Student: The target is a DUF1818 domain-containing protein from Cyanobacteriota: MSRILKSGEGWRLGWDATASEFKGLVGGNDWAIELTEEEWNDFRRLSDQLHEALQQIAQELMDEERISCELESDRIWLEAEGFPNAYSLRLIVQSGRRAEGYWENALELRQALNTIEGF

The starting nanobody, numbered sequentially, is: EVQLLESGGGLVQPGGSLRLSCAASGFTFGDYTMSWVRQAPGKGPEWVSGIENYGDIKYYAASVKGRFTISRDNSKNTLYLQMNSLRAEDTAVYYCARDELFVSKGPGGPRGQGTLVTVSS

The two are predicted to dock like this:
């Protein structure tokens, strides 16, 4: 059980299924945002969707071009910018409180996020 | 038959704003990815922005990110492009396009007649 903590260069992820309100944590070296379970699930789902969108774009272009993709739910807004193998990620929580996070390179973060089960 | 009609172009000073609209008919608008493509005089077409069929994923070329906002209203069969902080290099005919997220890989899908945007001091 119960707490999962993972980190890498420029990112950290936490999950605590026993927490009453904020089960998830996302952050960088010197910042962190607590997430509810619903915000965490949105973050996982939307980050996967944006990753897939960048892969599809790369298959359609003759020249590599830097592209911005954004997606939102009622609770969060997410933007990926760059290339399929090197993109930044920006998160804004918008579910009644406002917090913003930014990762310059999100590939390892997304891979690690997929190793942590959410509901 | 597929019909796409762009409007909202005009003459504007640098730093100004315009909102483009595209009225669509002849197909189920909500089932298709839509995009804006522009063509400056003497240049090839350049993809500007795209939006998935439910409006949940939006795409922008780096040259317009932060200045342009794409949106759609599927109940009105209309695609929009809000253009802010306009620059001289934004001068072009702007086309609404169906199923054409990017122009670099082939002929693309249906497009409208275009609407001219001129940014000039």
């Amino acid at each position: 059980m119960s707490r999962i903590l993972k980190s890498g260069e420029g990112w950290r992820l936490g999950w605590d299924a026993t927490a009453s309100e904020f089960k998830g944590l996302v952050g960088g070296n010197d910042w962190a945002i607590e997430l509810t379970e619903e915000e965490w699930n949105d973050f996982r789902r939307l980050s996967d969707q944006l990753h897939e969108a960048l892969q599809q774009i790369a298959q359609e272009l003759m020249d590599e071009e830097r592209i911005s993709c954004e997606l939102e739910s009622d609770r969060i807004w997410l933007e990926a910018e760059g290339f399929p193998n090197a993109y930044s990620l920006r998160l804004i929580v918008q579910s009644g409180r406002r917090a913003e996070g930014y990762w310059e390179n999100a590939l390892e973060l997304r891979q690690a996020l997929n190793t942590i089960e959410g509901f | 038959e597929v019909q796409l009609l762009e409007s909202g172009g005009g003459l504007v000073q640098p730093g100004g704003s315009l909102r483009l609209s595209c009225a669509a008919s002849g197909f189920t608008f909500g089932d298709y990815t839509m995009s804006w493509v522009r063509q400056a005089p003497g240049k090839g077409p350049e993809w500007v922005s795209g939006i998935e069929n439910y409006g949940d994923i939006k795409y922008y070329a780096a040259s317009v990110k932060g200045r342009f906002t794409i949106s759609r209203d599927n109940s009105k069969n209309t695609l929009y492009l809000q253009m802010n902080s306009l620059r001289a290099e934004d001068t072009a005919v702007y086309y609404c396009a169906r199923d054409e997220l990017f122009v670099s890989k082939g002929p693309g899908g249906p497009r409208g007649q275009g609407t001219l945007v001129t940014v000039s001091s």

All structures and binding effects here are computed estimates, untested by experiment.

The first candidate is Y59R/F102P. The binder's Y59, in CDR2, rests against target A53, I57 and C69, and its F102, in CDR3, against target I57, E60 and L61. Should it keep, gain or lose binding?

Tutor: It is likely to lose a great deal, and no reliable complex emerges. Burying a charge in that nonpolar patch may be costly, though proline could also distort CDR3.

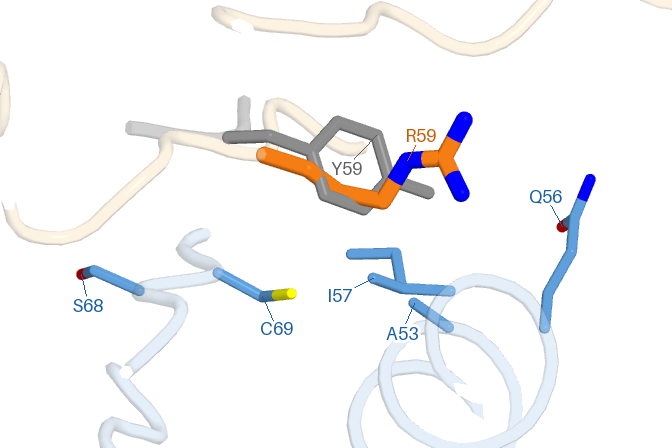
Y59R, old side chain gray and new orange, with target A53, I57 and C69 in blue. Throughout, dashed lines are the polar contacts of just the one model drawn; only those that persist from model to model count as bonds in the text.

Student: Does I57L/Y59D/S104Y retain, exceed or fall short of the start's binding? Besides Y59, it replaces binder I57, which contacts target L71, and S104, which grazes target E60 and M62.

Tutor: It is predicted to fall far short, with no dependable placement. Losing Y59 is again a suspect, but the substitutions aren't separated.

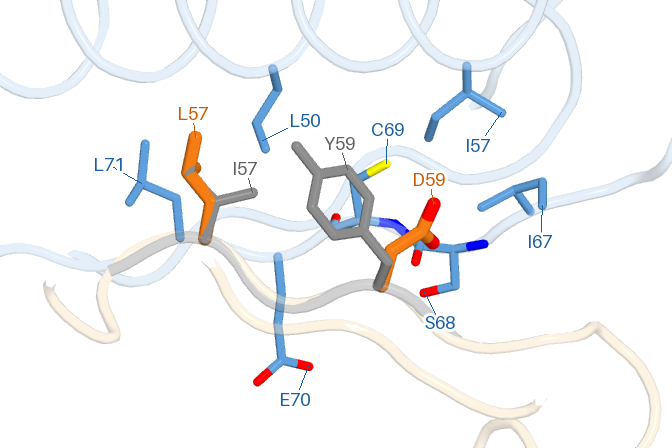
Y59D and I57L, overlaid on the earlier pose, near target I57, C69 and L71.

Student: Binder K105, in CDR3, leans on target M62. Does K105G compromise binding?

Tutor: No, predicted binding roughly matches. Glycine gives up the contact, which suggests it matters little. The start remains the best design so far.

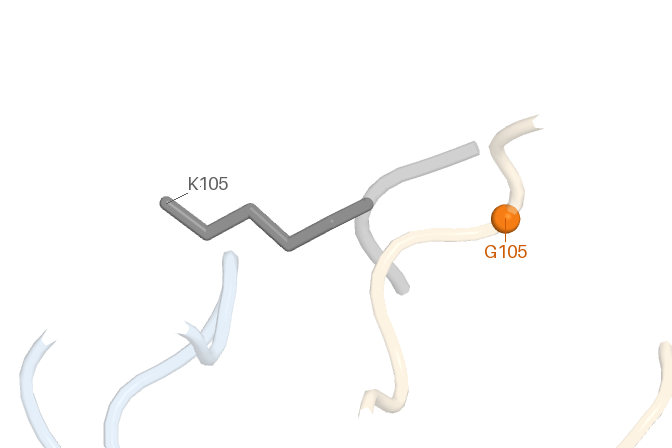
K105G, with no target residue close enough to show.

Student: True or false: D56W/I57W/Y59P strengthens binding. Binder D56 and I57 both touch target L71, and Y59 covers its nonpolar patch.

Tutor: False; modelled binding gets far weaker, and the pose is uncertain. Two bulky rings may crowd the interface, while proline removes the tyrosine ring and may bend the strand.

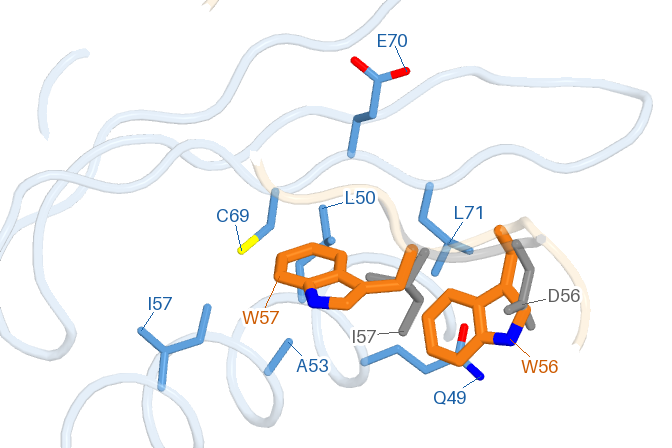
D56W and I57W, overlaid on the earlier pose, near target Q49, A53 and L71.

Student: What happens with G55I/F102S? Binder G55, in CDR2, has no stable contact, while F102 lies against target I57, E60 and L61.

Tutor: Predicted binding improves, making this the best design so far. I55 reaches target L71, binder I57 gains target A53, and S102 only brushes E60 and L61. Added nonpolar packing in CDR2 may outweigh the lost ring, though neither substitution is isolated.

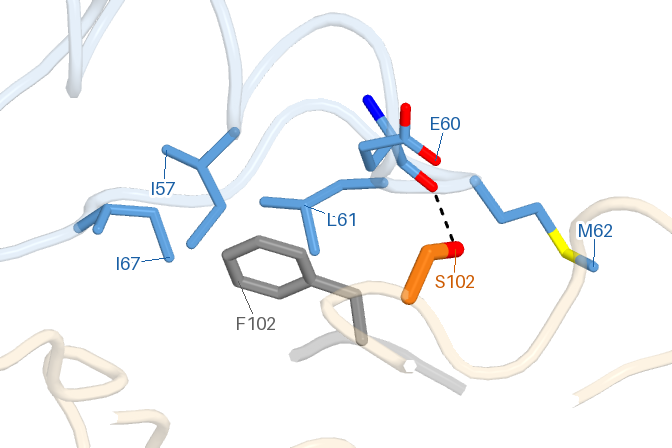
F102S beside target I57, E60 and L61.

Student: From there, is Y59T/S102H expected to keep, gain or lose binding? Y59 still meets target A53, I57 and C69, and S102 skims E60 and L61.

Tutor: It is likely to lose heavily, with no trustworthy pose. Threonine probably cannot fill the tyrosine's space, although histidine may contribute.

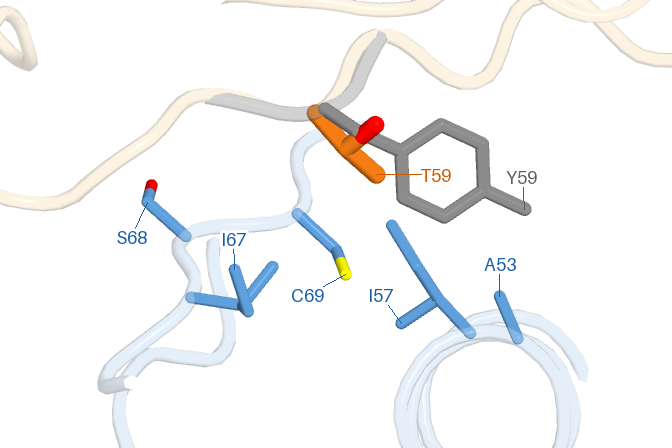
Y59T, overlaid on the earlier pose, near target A53, I57 and C69.

Student: I55Y/S102Y replaces the isoleucine on target L71 and that same serine. Does it retain, exceed or fall short of the best design so far?

Tutor: It falls short in the predictions. Y102 settles against target E60 and L61, while Y55 touches Q49 instead of L71. One or both rings may fit less well than the smaller residues.

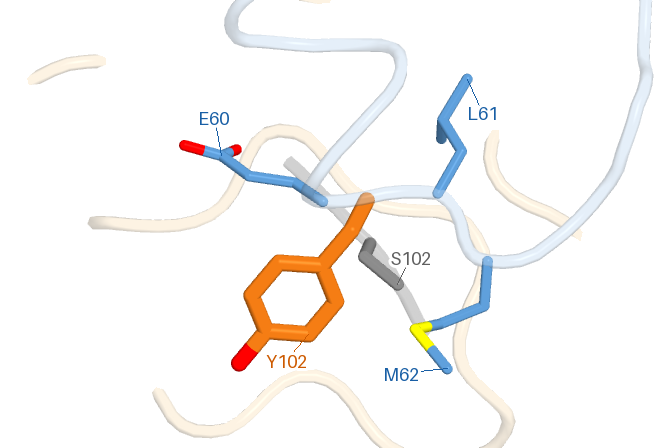
S102Y beside target E60, L61 and M62.

Student: Binder K58, in CDR2, lies against target E70, their backbones hydrogen-bonded, and S104 now contacts target M62. Does K58R/S104T compromise binding?

Tutor: No, computed binding is similar, and neither substitution is kept. R58 preserves both interactions, as suits another long, positive side chain, while T104 only grazes target M62 and D63.

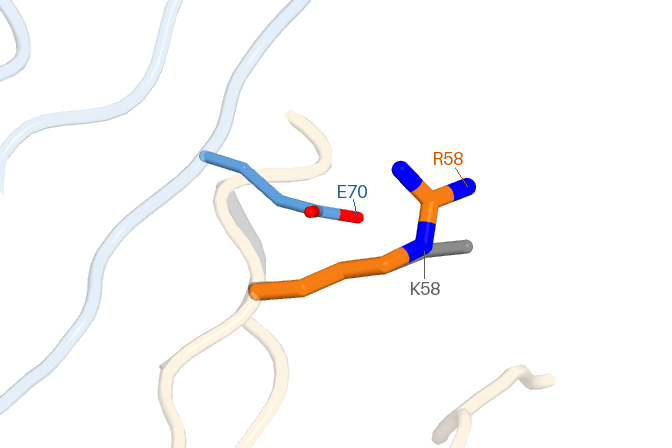
K58R beside target E70.

Student: True or false: I57W strengthens binding. This binder isoleucine sits against target A53 and L71.

Tutor: False; predicted binding gets far weaker, and no convincing complex forms. This substitution stands alone, so the space between the target's helix and strand probably cannot take tryptophan.

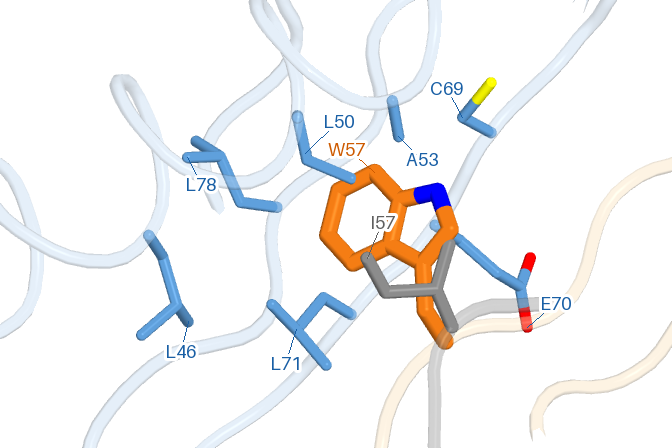
I57W, overlaid on the earlier pose, among target L50, A53 and L71.

Student: What happens if we go with L101Y/S104F/K105N in CDR3? L101 skims target I57, E60 and L61, S104 contacts M62, and K105 now rests on E60.

Tutor: Very little in the predictions, so it isn't carried forward. F104 meets target I57, Y101 brushes Q56 and E60, and N105 has no lasting partner. The loop seems to trade contacts without net gain.

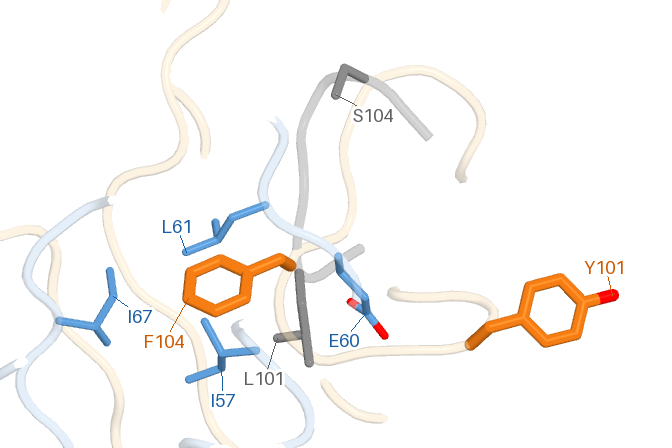
S104F and L101Y, with the old binder overlaid, near target I57, E60 and L61.

Student: Should K105P, replacing that lysine on target E60, keep, gain or lose binding?

Tutor: It is likely to keep it. Proline makes no stable contact, so the lysine again looks dispensable. The best design so far is unchanged.

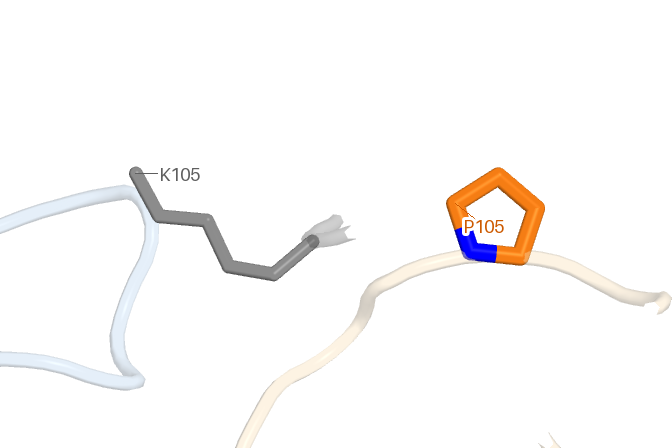
K105P, with no target residue within drawing range.

Student: Does Y54K/D56G/L101G retain, exceed or fall short of that design's binding? In CDR2, Y54 has no regular partner and D56 now grazes target E70 and L71; L101 skims target I57, E60 and L61.

Tutor: It is predicted to exceed it, becoming the best design so far. K54 and G101 make no stable contacts, and G56 still only grazes its neighbors. However, binder I55 gains target Q49, and binder V103 gains target I57. Perhaps the glycines let the loops settle closer, but no single substitution can take the credit.

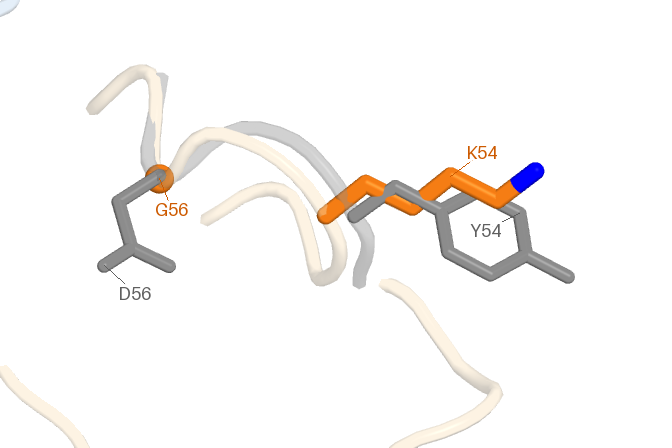
D56G and Y54K, with no target residue near enough to draw.

Student: Does K58W/S102Y/S104K compromise binding? K58 pairs with target E70, S102 now hydrogen-bonds to target E60, and S104 brushes E60.

Tutor: Yes, severely in the predictions. W58 keeps the backbone bond and adds target E72, Y102 meets M62, and K104 forms a salt bridge with E65. But binder V103 moves from target I57 to L61, and binder D99 nears the likewise negative E60. A displaced CDR3 may cost more than the new contacts repay.

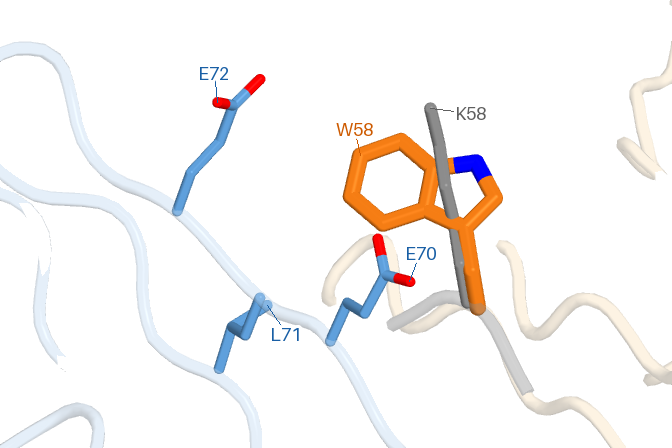
K58W beside target E70, L71 and E72.

Student: True or false: I55L strengthens binding. I55 touches target Q49 and L71.

Tutor: False; modelled binding is essentially unchanged, so isoleucine stays. Leucine holds Q49 but loses L71, and binder D99 approaches target E60. A similar aliphatic side chain seems acceptable even without that L71 contact.

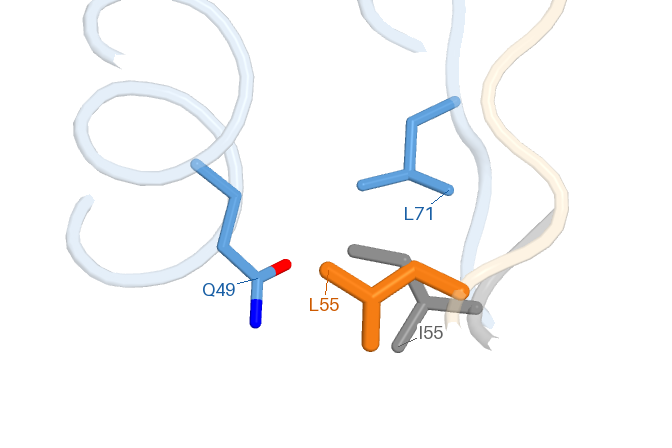
I55L beside target Q49 and L71.

Student: What happens with G56N/S104Y? G56 lightly touches target E70 and L71, as S104 does target E60.

Tutor: Predicted binding hardly moves, and neither is adopted. N56 stays peripheral. Y104 lies against target E60 and L61 and hydrogen-bonds to E60's backbone, but V103 loses target I57, so the effects may cancel.

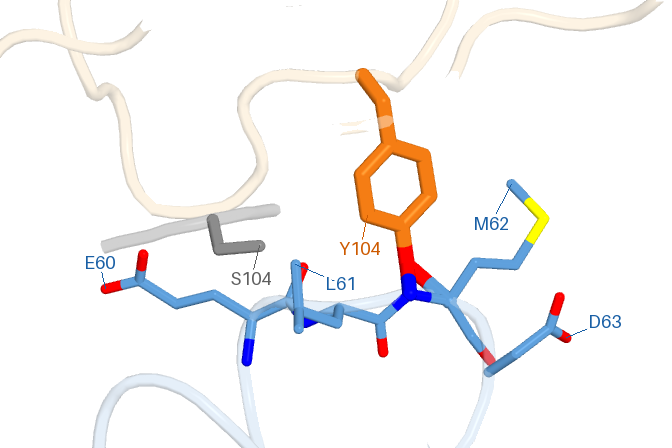
S104Y, with the old binder overlaid, near target E60, L61 and M62.

Student: Is K58S expected to keep, gain or lose binding? K58 has both packing and a backbone hydrogen bond with target E70.

Tutor: It is likely to lose binding. Serine keeps the bond but not the packing. Since arginine is tolerated, length or positive charge probably helps beside this glutamate.

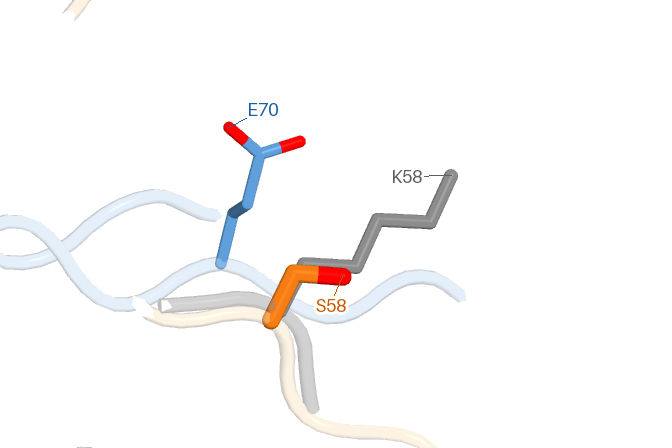
K58S beside target E70.

Student: In the best design so far, K105 has no stable target contact. Does K105G here retain, exceed or fall short of its binding?

Tutor: It is predicted to exceed it, and is kept. G105 has no steady partner either, but binder S104 and framework W47 both gain target L61. Flexibility may help CDR3 settle. The same substitution is neutral in the starting design, so its value appears to depend on the surrounding sequence.

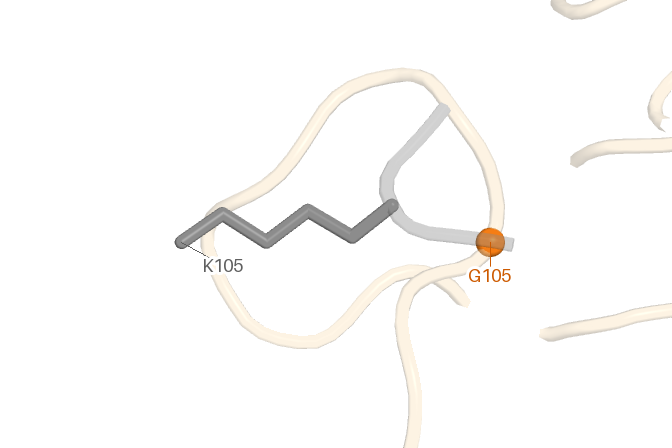
K105G, with the old binder overlaid and no target residue close enough to show.

Student: Which design comes out best overall?

Tutor: The one carrying Y54K/G55I/D56G/L101G/F102S/K105G, with a confidently modelled interface and far better predicted binding than the start: EVQLLESGGGLVQPGGSLRLSCAASGFTFGDYTMSWVRQAPGKGPEWVSGIENKIGIKYYAASVKGRFTISRDNSKNTLYLQMNSLRAEDTAVYYCARDEGSVSGGPGGPRGQGTLVTVSS

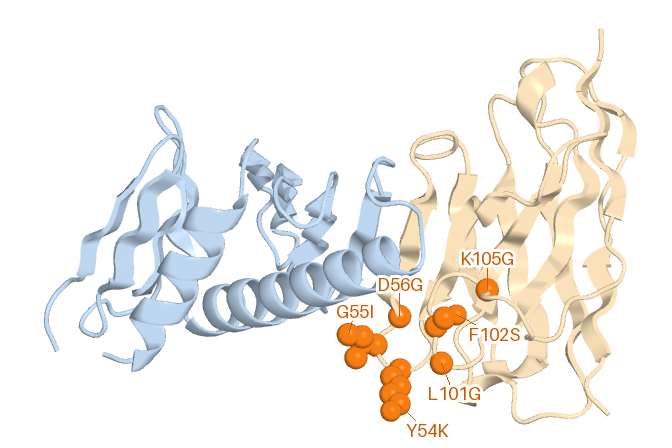
The final complex, target pale blue and binder pale orange, with side chains that differ from the start as orange spheres.

Student: What does this target want from a binder?

Tutor: The predictions favor backbone pairing of binder K58, Y60 and A62 with target E70, S68 and R66, alongside salt bridges from binder K65 to target E79 and E81. Of these binder positions only 58 is varied, and it does best with a long, positive side chain.

They also favor well-fitted nonpolar packing: aliphatic residues at binder 55 and 57 against target Q49, A53 and L71, Y59 over target A53, I57 and C69, and W47 against target I57, L61 and I67. CDR3 fares best with small residues around V103, reaching target I57 and L61 and hydrogen-bonding to E60.

They argue against tryptophan at binder 57, serine at 58, and replacing Y59, although that tyrosine is never changed alone. No candidate that adds aromatic bulk to CDR3 improves predicted binding, even when it makes new contacts.